Interviewer: A loop phenylalanine, with arginines nearby, marks this site on a DUF371 domain-containing protein from Euryarchaeota. Facing it is a 68-residue minibinder.

The target sequence is: MVREEEYLTAHGHPNVTATHRTTFEITKEDELSLAGSCIIAVGADKGALDLSRRFRDALHHPDCRLTTTLSCGPYEVQITSRGDPGLSLTHPTDLVWRRSSFTCGRTIGIYADRTARDLPREMITLLAGGADVCVLLVAEYFSPED

The starting binder is: NAYRSRRDQLIDRISDAQHDIRRLKRQLGAGPNEPVDPRTPQGREIARLERLIAETEAQLARLRAAAQ

This is the structural model for those sequences.
């Protein structure tokens, strides 16, 4: 089992609603309108393009499991998803997790078991108040030679 | 199930294209409903994304009709 980690930070925004049914998103940008119902945090220090080479290689493994831990105040939630060899990881500002298998330059995880609507409302309330969030990304895959 | 997975994939393709259009218009200083010059590089990309959305909406409509 190979394990790679990535850390990033972001913070909430008054327009965070986290009501999107199929995705959630974290972005380096500072702007968020109410139309951005997937965005849960802004001002991130990493987008998809900023992920380390080792982490990107792990996400590209066909058996990659991506576990995301969001920590905001006293609340913590884990989202289980998959990497995929087709993730381009080219977007300069955005990170997106998707329930579906759709990929684009923003996507870092597919088949996610939680989306914006599924996140704890207590956490979303803190994010709407501007609270900081810490994000731990863990990519794991089986390597028969390890 | 296969229907739900394909439906969600088409919805995400539309949503991603809409996101890209909003960002391109912001770079041009254009409002969300303001038309843009299709001869500029950003205007050509917006037009491409609008066609992609229309095609994907048609695919989604056919998928939903077949499931009835």
């Amino acid at each position: 089992m190979v394990r790679e980690e990535e850390y990033l930070t972001a913070h909430g925004h008054p327009n965070v609603t986290a009501t999107h049914r199929t995705t959630f998103e974290i972005t380096k940008e500072d702007e968020l309108s109410l139309a951005g119902s997937c965005i849960i945090a802004v001002g991130a220090d990493k987008g998809a393009l900023d992920l380390s080479r080792r982490f990107r290689d792990a996400l590209h493994h066909p058996d990659c499991r991506l576990t995301t831990t969001l920590s905001c105040g006293p609340y913590e939630v884990q989202i289980t998803s998959r990497g995929d060899p087709g993730l381009s990881l080219t977007h300069p500002t955005d990170l997106v997790w998707r329930r579906s298998s759709f990929t684009c330059g923003r996507t870092i995880g597919i088949y996610a078991d939680r989306t914006a609507r599924d996140l704890p409302r207590e956490m979303i309330t803190l994010l709407a108040g501007g609270a900081d969030v810490c994000v731990l990304l863990v990519a794991e895959y089986f390597s028969p030679e390890d | 199930n296969a229907y739900r997975s394909r439906r969600d994939q088409l919805i995400d393709r539309i949503s991603d294209a809409q996101h890209d259009i909003r960002r391109l218009k912001r770079q041009l200083g254009a409002g969300p409903n303001e038309p843009v010059d299709p001869r500029t590089p950003q205007g050509r990309e917006i037009a491409r994304l609008e066609r992609l959305i229309a095609e994907t909406e048609a695919q989604l409509a056919r998928l939903r009709a077949a499931a009835q």

How do they meet?

Designer: The binder's first helix runs past that phenylalanine, the target's F102, and its R98 and R106, toward an acidic patch around its E29 and D94. All structures and outcomes here are computed predictions, so experiments might show something different. Each trial mutates the best design so far, which we call the parent.

Interviewer: Start with D to M at position 16. The binder's D16 forms salt bridges with the target's R98 and R106 and rests against F102 and C104. Is the variant expected to keep, gain or lose binding?

Designer: It is likely to lose binding, so the parent stays. No reliable bound arrangement emerges. Methionine probably leaves the target's arginines without a countercharge.

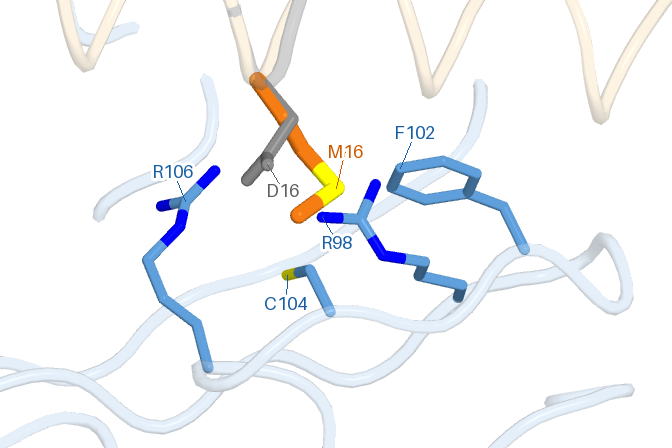
D to M at position 16, overlaid on the parent's pose, with the old side chain gray, the new one orange, and target R98, F102, C104 and R106 blue. These views use one predicted model apiece and draw its polar contacts as dashes; only those that persist from model to model count as bonds in the text.

Interviewer: Take D to L at position 8, where aspartate grazes the target's T22, R99 and S100. Would predicted binding be weaker than the parent's?

Designer: No, about the same, and D8 stays. Leucine settles against R99 and S100, but that contact seems to bring no net benefit.

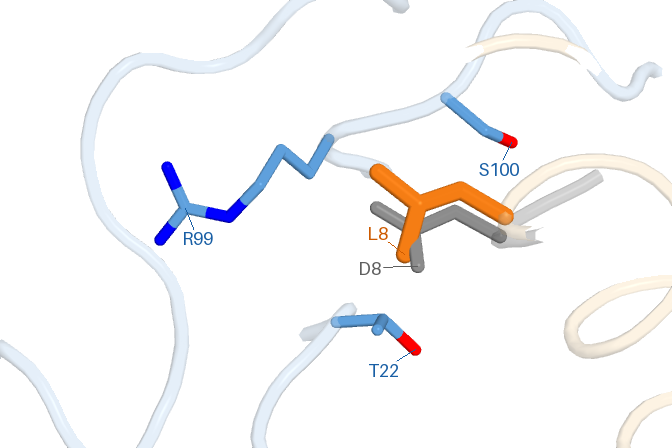
D to L at position 8, beside target T22, R99 and S100.

Interviewer: The binder's D12 hydrogen-bonds to the target's T22 and S100, lies against R98 and F102, and pairs with R98's charge. What does D to E at position 12 do to predicted affinity?

Designer: It lowers it, and D12 stays. The binder's placement becomes uncertain. Glutamate keeps the charge but adds a carbon, which suggests that the acid's exact reach matters.

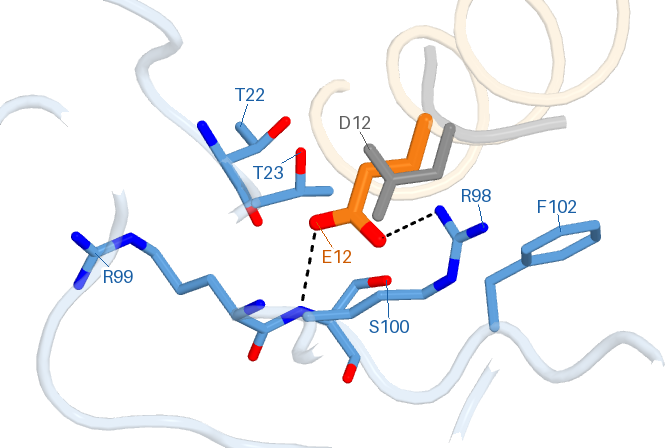
D to E at position 12, among target T22, R98, S100 and F102.

Interviewer: The binder's Q9 hydrogen-bonds to the target's S101 and touches F102. What happens to modelled affinity with Q to F at position 9?

Designer: It rises, and this variant becomes the parent. The hydrogen bond goes, and the new ring lies against S101 and F102. Pairing aromatic rings probably buries more nonpolar surface, outweighing a bond that water could also supply.

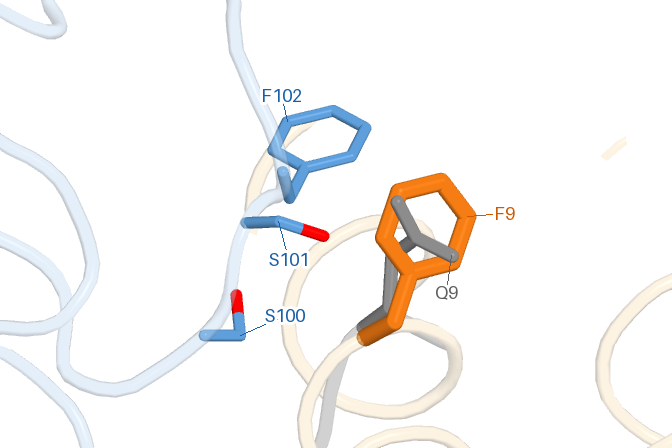
Q to F at position 9, beside target S100, S101 and F102.

Interviewer: Assess R to W at position 13, where arginine leans on the target's F102. Is it likely to gain or lose affinity?

Designer: It is predicted to lose a great deal, so R13 stays. Tryptophan still touches F102, and the contacts don't explain the drop.

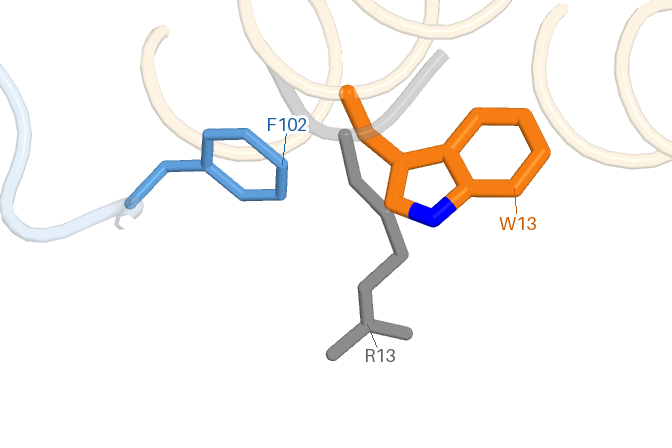
R to W at position 13, beside target F102.

Interviewer: Tell me if D to L at position 12, replacing the acid that bonds to the target's T22, S100 and R98, compromises binding.

Designer: Yes, predicted binding suffers badly, and the parent stands. No dependable complex appears. Leucine branches like aspartate, but its side chain offers neither charge nor hydrogen bonds, presumably leaving those polar partners unsatisfied.

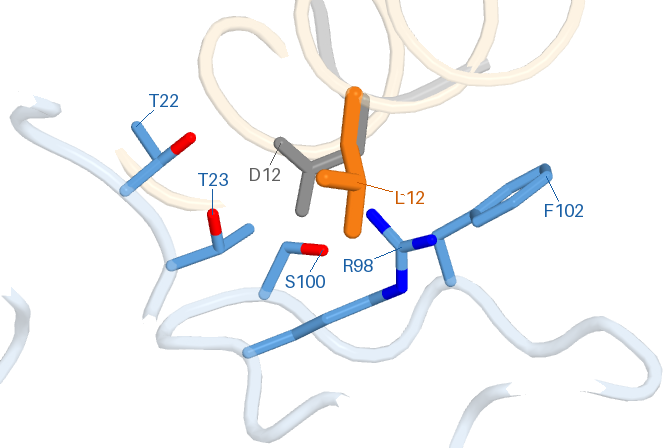
D to L at position 12, overlaid on the parent's pose, with target T22, R98, S100 and F102.

Interviewer: E to Q at position 34 alters a binder loop residue with no lasting target contact. Should we expect binding to be kept, gained or lost?

Designer: Kept, by the prediction, and the parent is unchanged. Glutamine doesn't engage the target either, so this charge probably matters little to the interface.

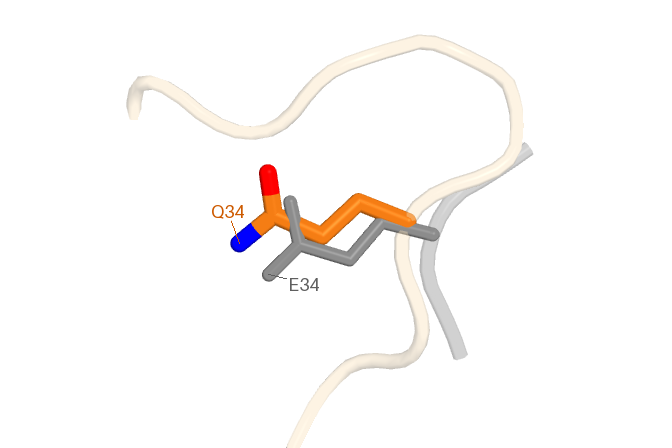
E to Q at position 34, with no target residue near enough to draw.

Interviewer: With F to T at position 9, replacing the ring against the target's S101 and F102, would the variant bind less well?

Designer: Yes, it is predicted to, so F9 stays. Threonine still meets F102 but no longer sits against S101, and the binder's D12 loses its packing against the target's R98. The smaller side chain probably covers this loop less effectively.

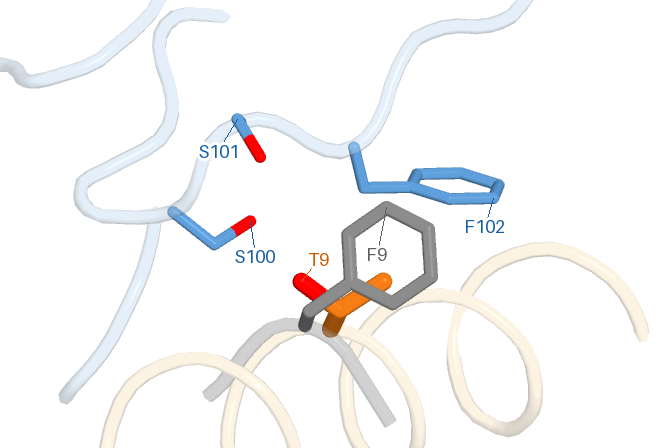
F to T at position 9, beside target S100, S101 and F102.

Interviewer: The binder's R23 makes salt bridges to the target's E29 and D94 and a hydrogen bond to H91. What does R to N at position 23 do to computed affinity?

Designer: Nothing meaningful, and the parent stays. Yet asparagine makes no persistent target contact. Perhaps arginine's bonds only just repay the cost of immobilizing it and stripping away its water.

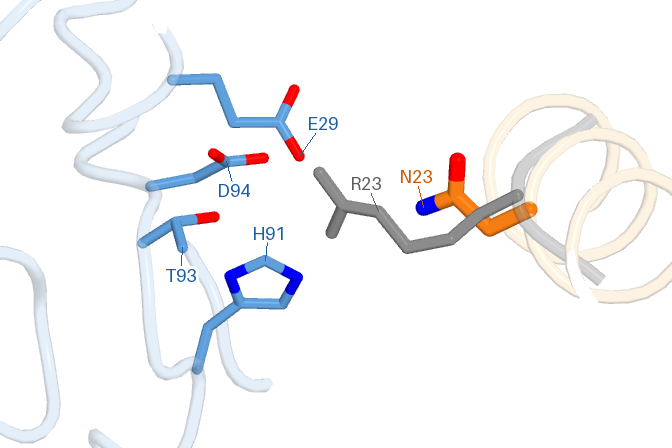
R to N at position 23, with target E29, H91, T93 and D94.

Interviewer: The binder's S15 only brushes the target's H20. What happens to affinity with S to L at position 15?

Designer: Predicted affinity falls, so S15 stays. Leucine makes similarly faint contact with H20. Elsewhere, the target's R99 loses a salt bridge with the binder's D8, though also an unfavorable closeness to the binder's R7. The added bulk may shift the helix, but the cause is unclear.

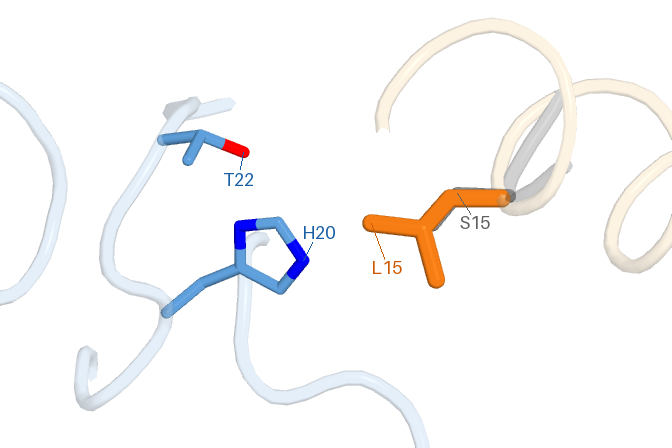
S to L at position 15, near target H20 and T22.

Interviewer: Does R to H at position 23, replacing the arginine bonded to the target's E29, H91 and D94, compromise binding?

Designer: No, modelled binding is about level, and the parent stays. Histidine just skims E29. As with asparagine, the arginine's salt bridges appear dispensable.

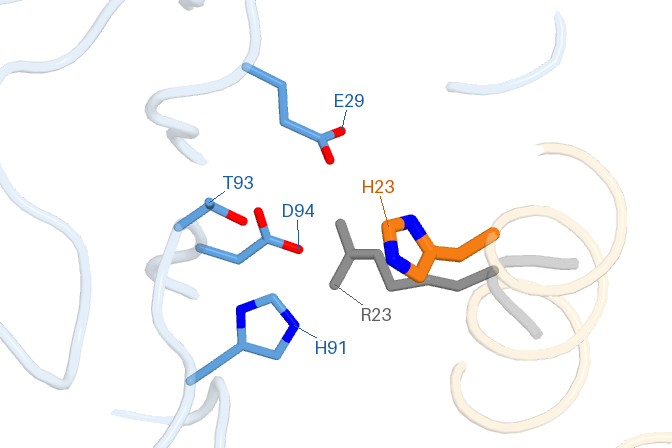
R to H at position 23, with target E29, H91, T93 and D94.

Interviewer: Consider H to R at position 19. Histidine hydrogen-bonds to the target's D94 and rests on R106. Is the variant expected to keep, gain or lose binding?

Designer: It is likely to gain binding, and it becomes the parent, carrying F9 along. R19 lies against the target's E25 and forms salt bridges with E25, E29 and D94. The binder's D20 also gains a bridge to the target's R106. The binder's R19 and R23 both sit near R106's positive charge, but reaching across the acidic patch apparently outweighs that repulsion.

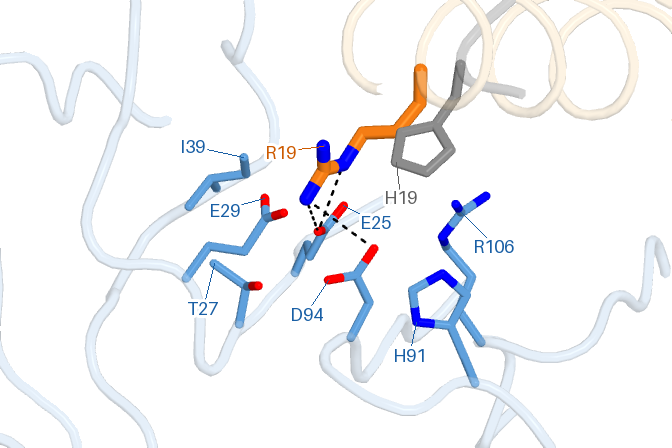
H to R at position 19, among target E25, E29, D94 and R106.

Interviewer: The binder's R7 has no stable target contact. Would R to E at position 7 weaken predicted binding?

Designer: No, it stays about level, and the mutation isn't kept. E7 and the binder's D8 form salt bridges with the target's R21, and D8 meets the target's S100. However, the binder's R64 now lies near R21, and that repulsion may offset the gains.

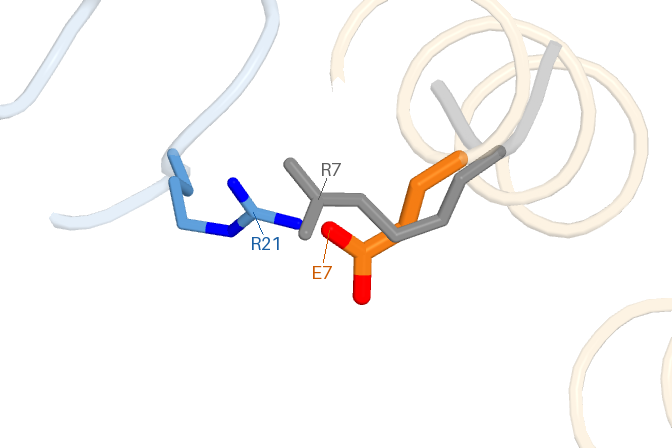
R to E at position 7, beside target R21.

Interviewer: What does D to N at position 16 do to affinity, given that aspartate pairs with the target's R98 and R106?

Designer: It lowers predicted affinity sharply, so D16 stays. The binder can't be placed with confidence. Asparagine is nearly the same size but neutral, which points to the negative charge as the important feature.

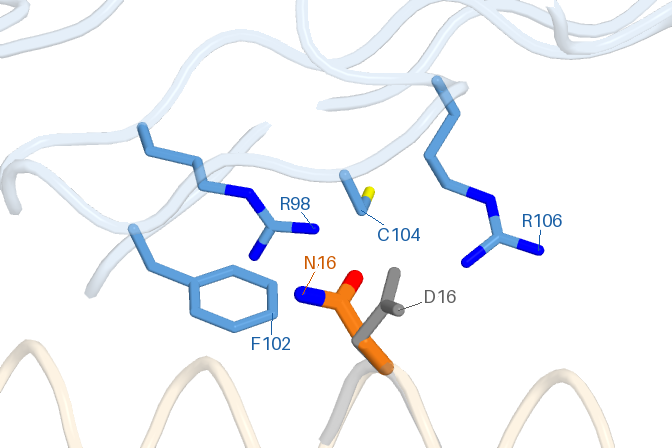
D to N at position 16, overlaid on the parent's pose, with target R98, F102, C104 and R106.

Interviewer: And what happens with D to P at position 12, where aspartate nestles among the target's T22, R98, S100 and F102?

Designer: Computed affinity falls steeply, and D12 stays. There is no trustworthy pose to inspect. Proline removes the acid and, lacking a backbone amide hydrogen, may also distort the helix.

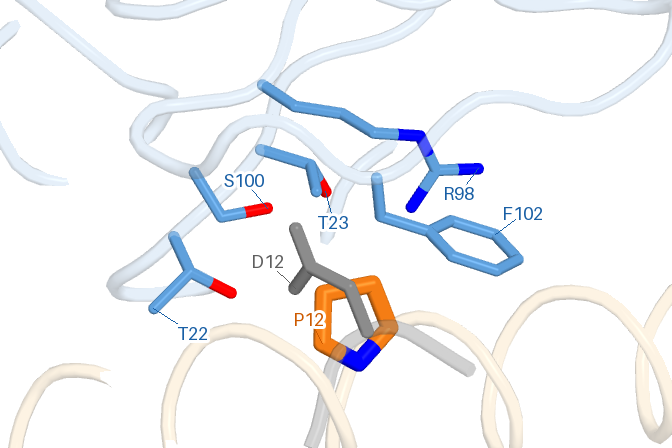
D to P at position 12, among target T22, R98, S100 and F102.

Interviewer: Assess F to S at position 9, exchanging the ring that covers the target's S101 and F102. Is a gain or loss of affinity likely?

Designer: A loss is predicted, so F9 stays. Serine only grazes S100, S101 and F102, although the binder's D8 gains contact with S100. Like threonine, it seems too small and polar to replace the ring.

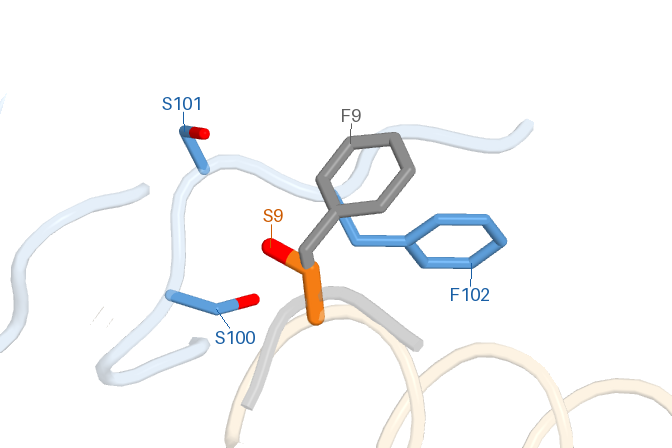
F to S at position 9, beside target S100, S101 and F102.

Interviewer: Tell me if D to Q at position 16, again replacing the partner of the target's R98 and R106, compromises binding.

Designer: Yes, severely in the prediction, and the parent stands. The bound arrangement is unresolved. As with methionine and asparagine, a neutral side chain apparently cannot satisfy those arginines.

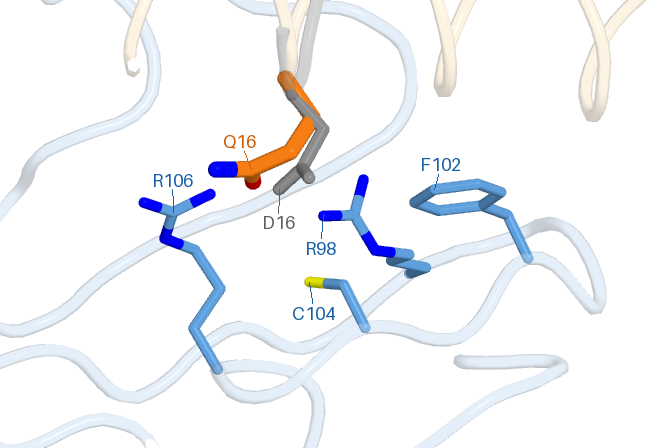
D to Q at position 16, overlaid on the parent's pose, with target R98, F102, C104 and R106.

Interviewer: R to W at position 13 comes up again, now in the parent carrying R19. Arginine lies along the target's F102. Would the variant bind less well?

Designer: Yes, it is predicted to bind far less well, and R13 stays. Tryptophan again keeps the F102 contact. Its rigid bulk may fit poorly, but that is conjecture.

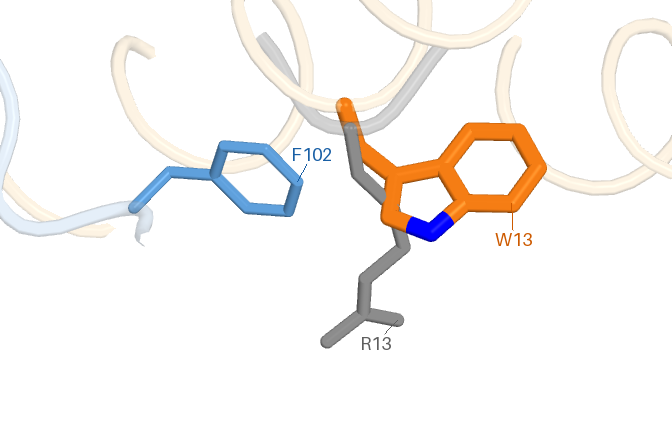
R to W at position 13, next to target F102.

Interviewer: In this parent, R23 bridges to the target's E29 and D94, hydrogen-bonds to H91 and T93, and sits near R106. With R to Q at position 23, is binding expected to hold, rise or fall?

Designer: It is expected to rise, and this variant becomes the parent. Q23 rests against E29 and hydrogen-bonds to E29, H91, D94 and R106. Its amide both donates and accepts hydrogen bonds, probably turning repulsion from R106 into attraction. Asparagine and histidine may lack the reach or geometry, although those trials predate R19, so the comparison is imperfect.

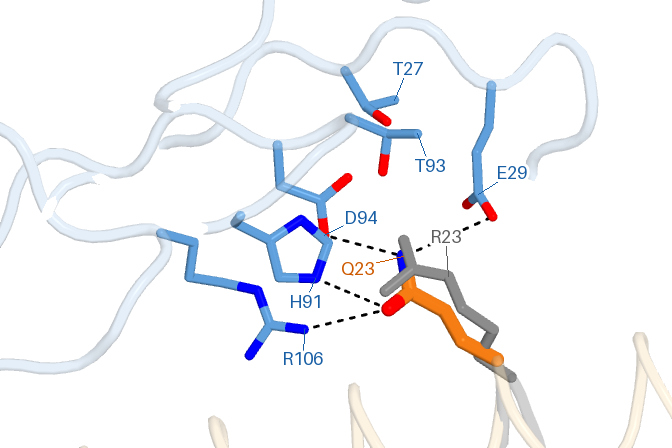
R to Q at position 23, among target E29, H91, D94 and R106.

Interviewer: Which design ranks best overall?

Designer: The one combining Q to F at position 9, H to R at position 19 and R to Q at position 23. It is predicted to bind far better than the start, with a confidently modelled interface.

Its sequence is: NAYRSRRDFLIDRISDAQRDIRQLKRQLGAGPNEPVDPRTPQGREIARLERLIAETEAQLARLRAAAQ

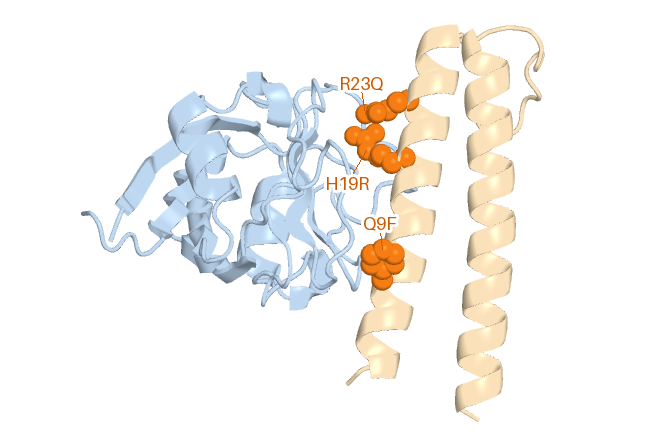
The whole final complex, with the target pale blue, the binder pale orange, and side chains that differ from the start as orange spheres.

Interviewer: So what does this target want from a binder?

Designer: The predictions favor a helix anchored by aspartates at positions 12 and 16, the first fitted to the target's T22, S100 and R98, the second pairing with R98 and R106. Around the target's F102, they favor phenylalanine at position 9 and arginine over tryptophan at 13. Toward the target's E25, E29 and D94, they favor arginine at 19, with a neutral glutamine at 23 where acidic and basic groups meet. The binder's D8, D20 and R26 add salt bridges in the model, though no trial shows them to be essential.

The changes at positions 7, 8 and 34 make little predicted difference, so an added contact is no guarantee of a gain. The predictions argue against neutralizing position 16, lengthening or removing the acid at 12, placing small polar residues at 9, and putting tryptophan at 13 or leucine at 15.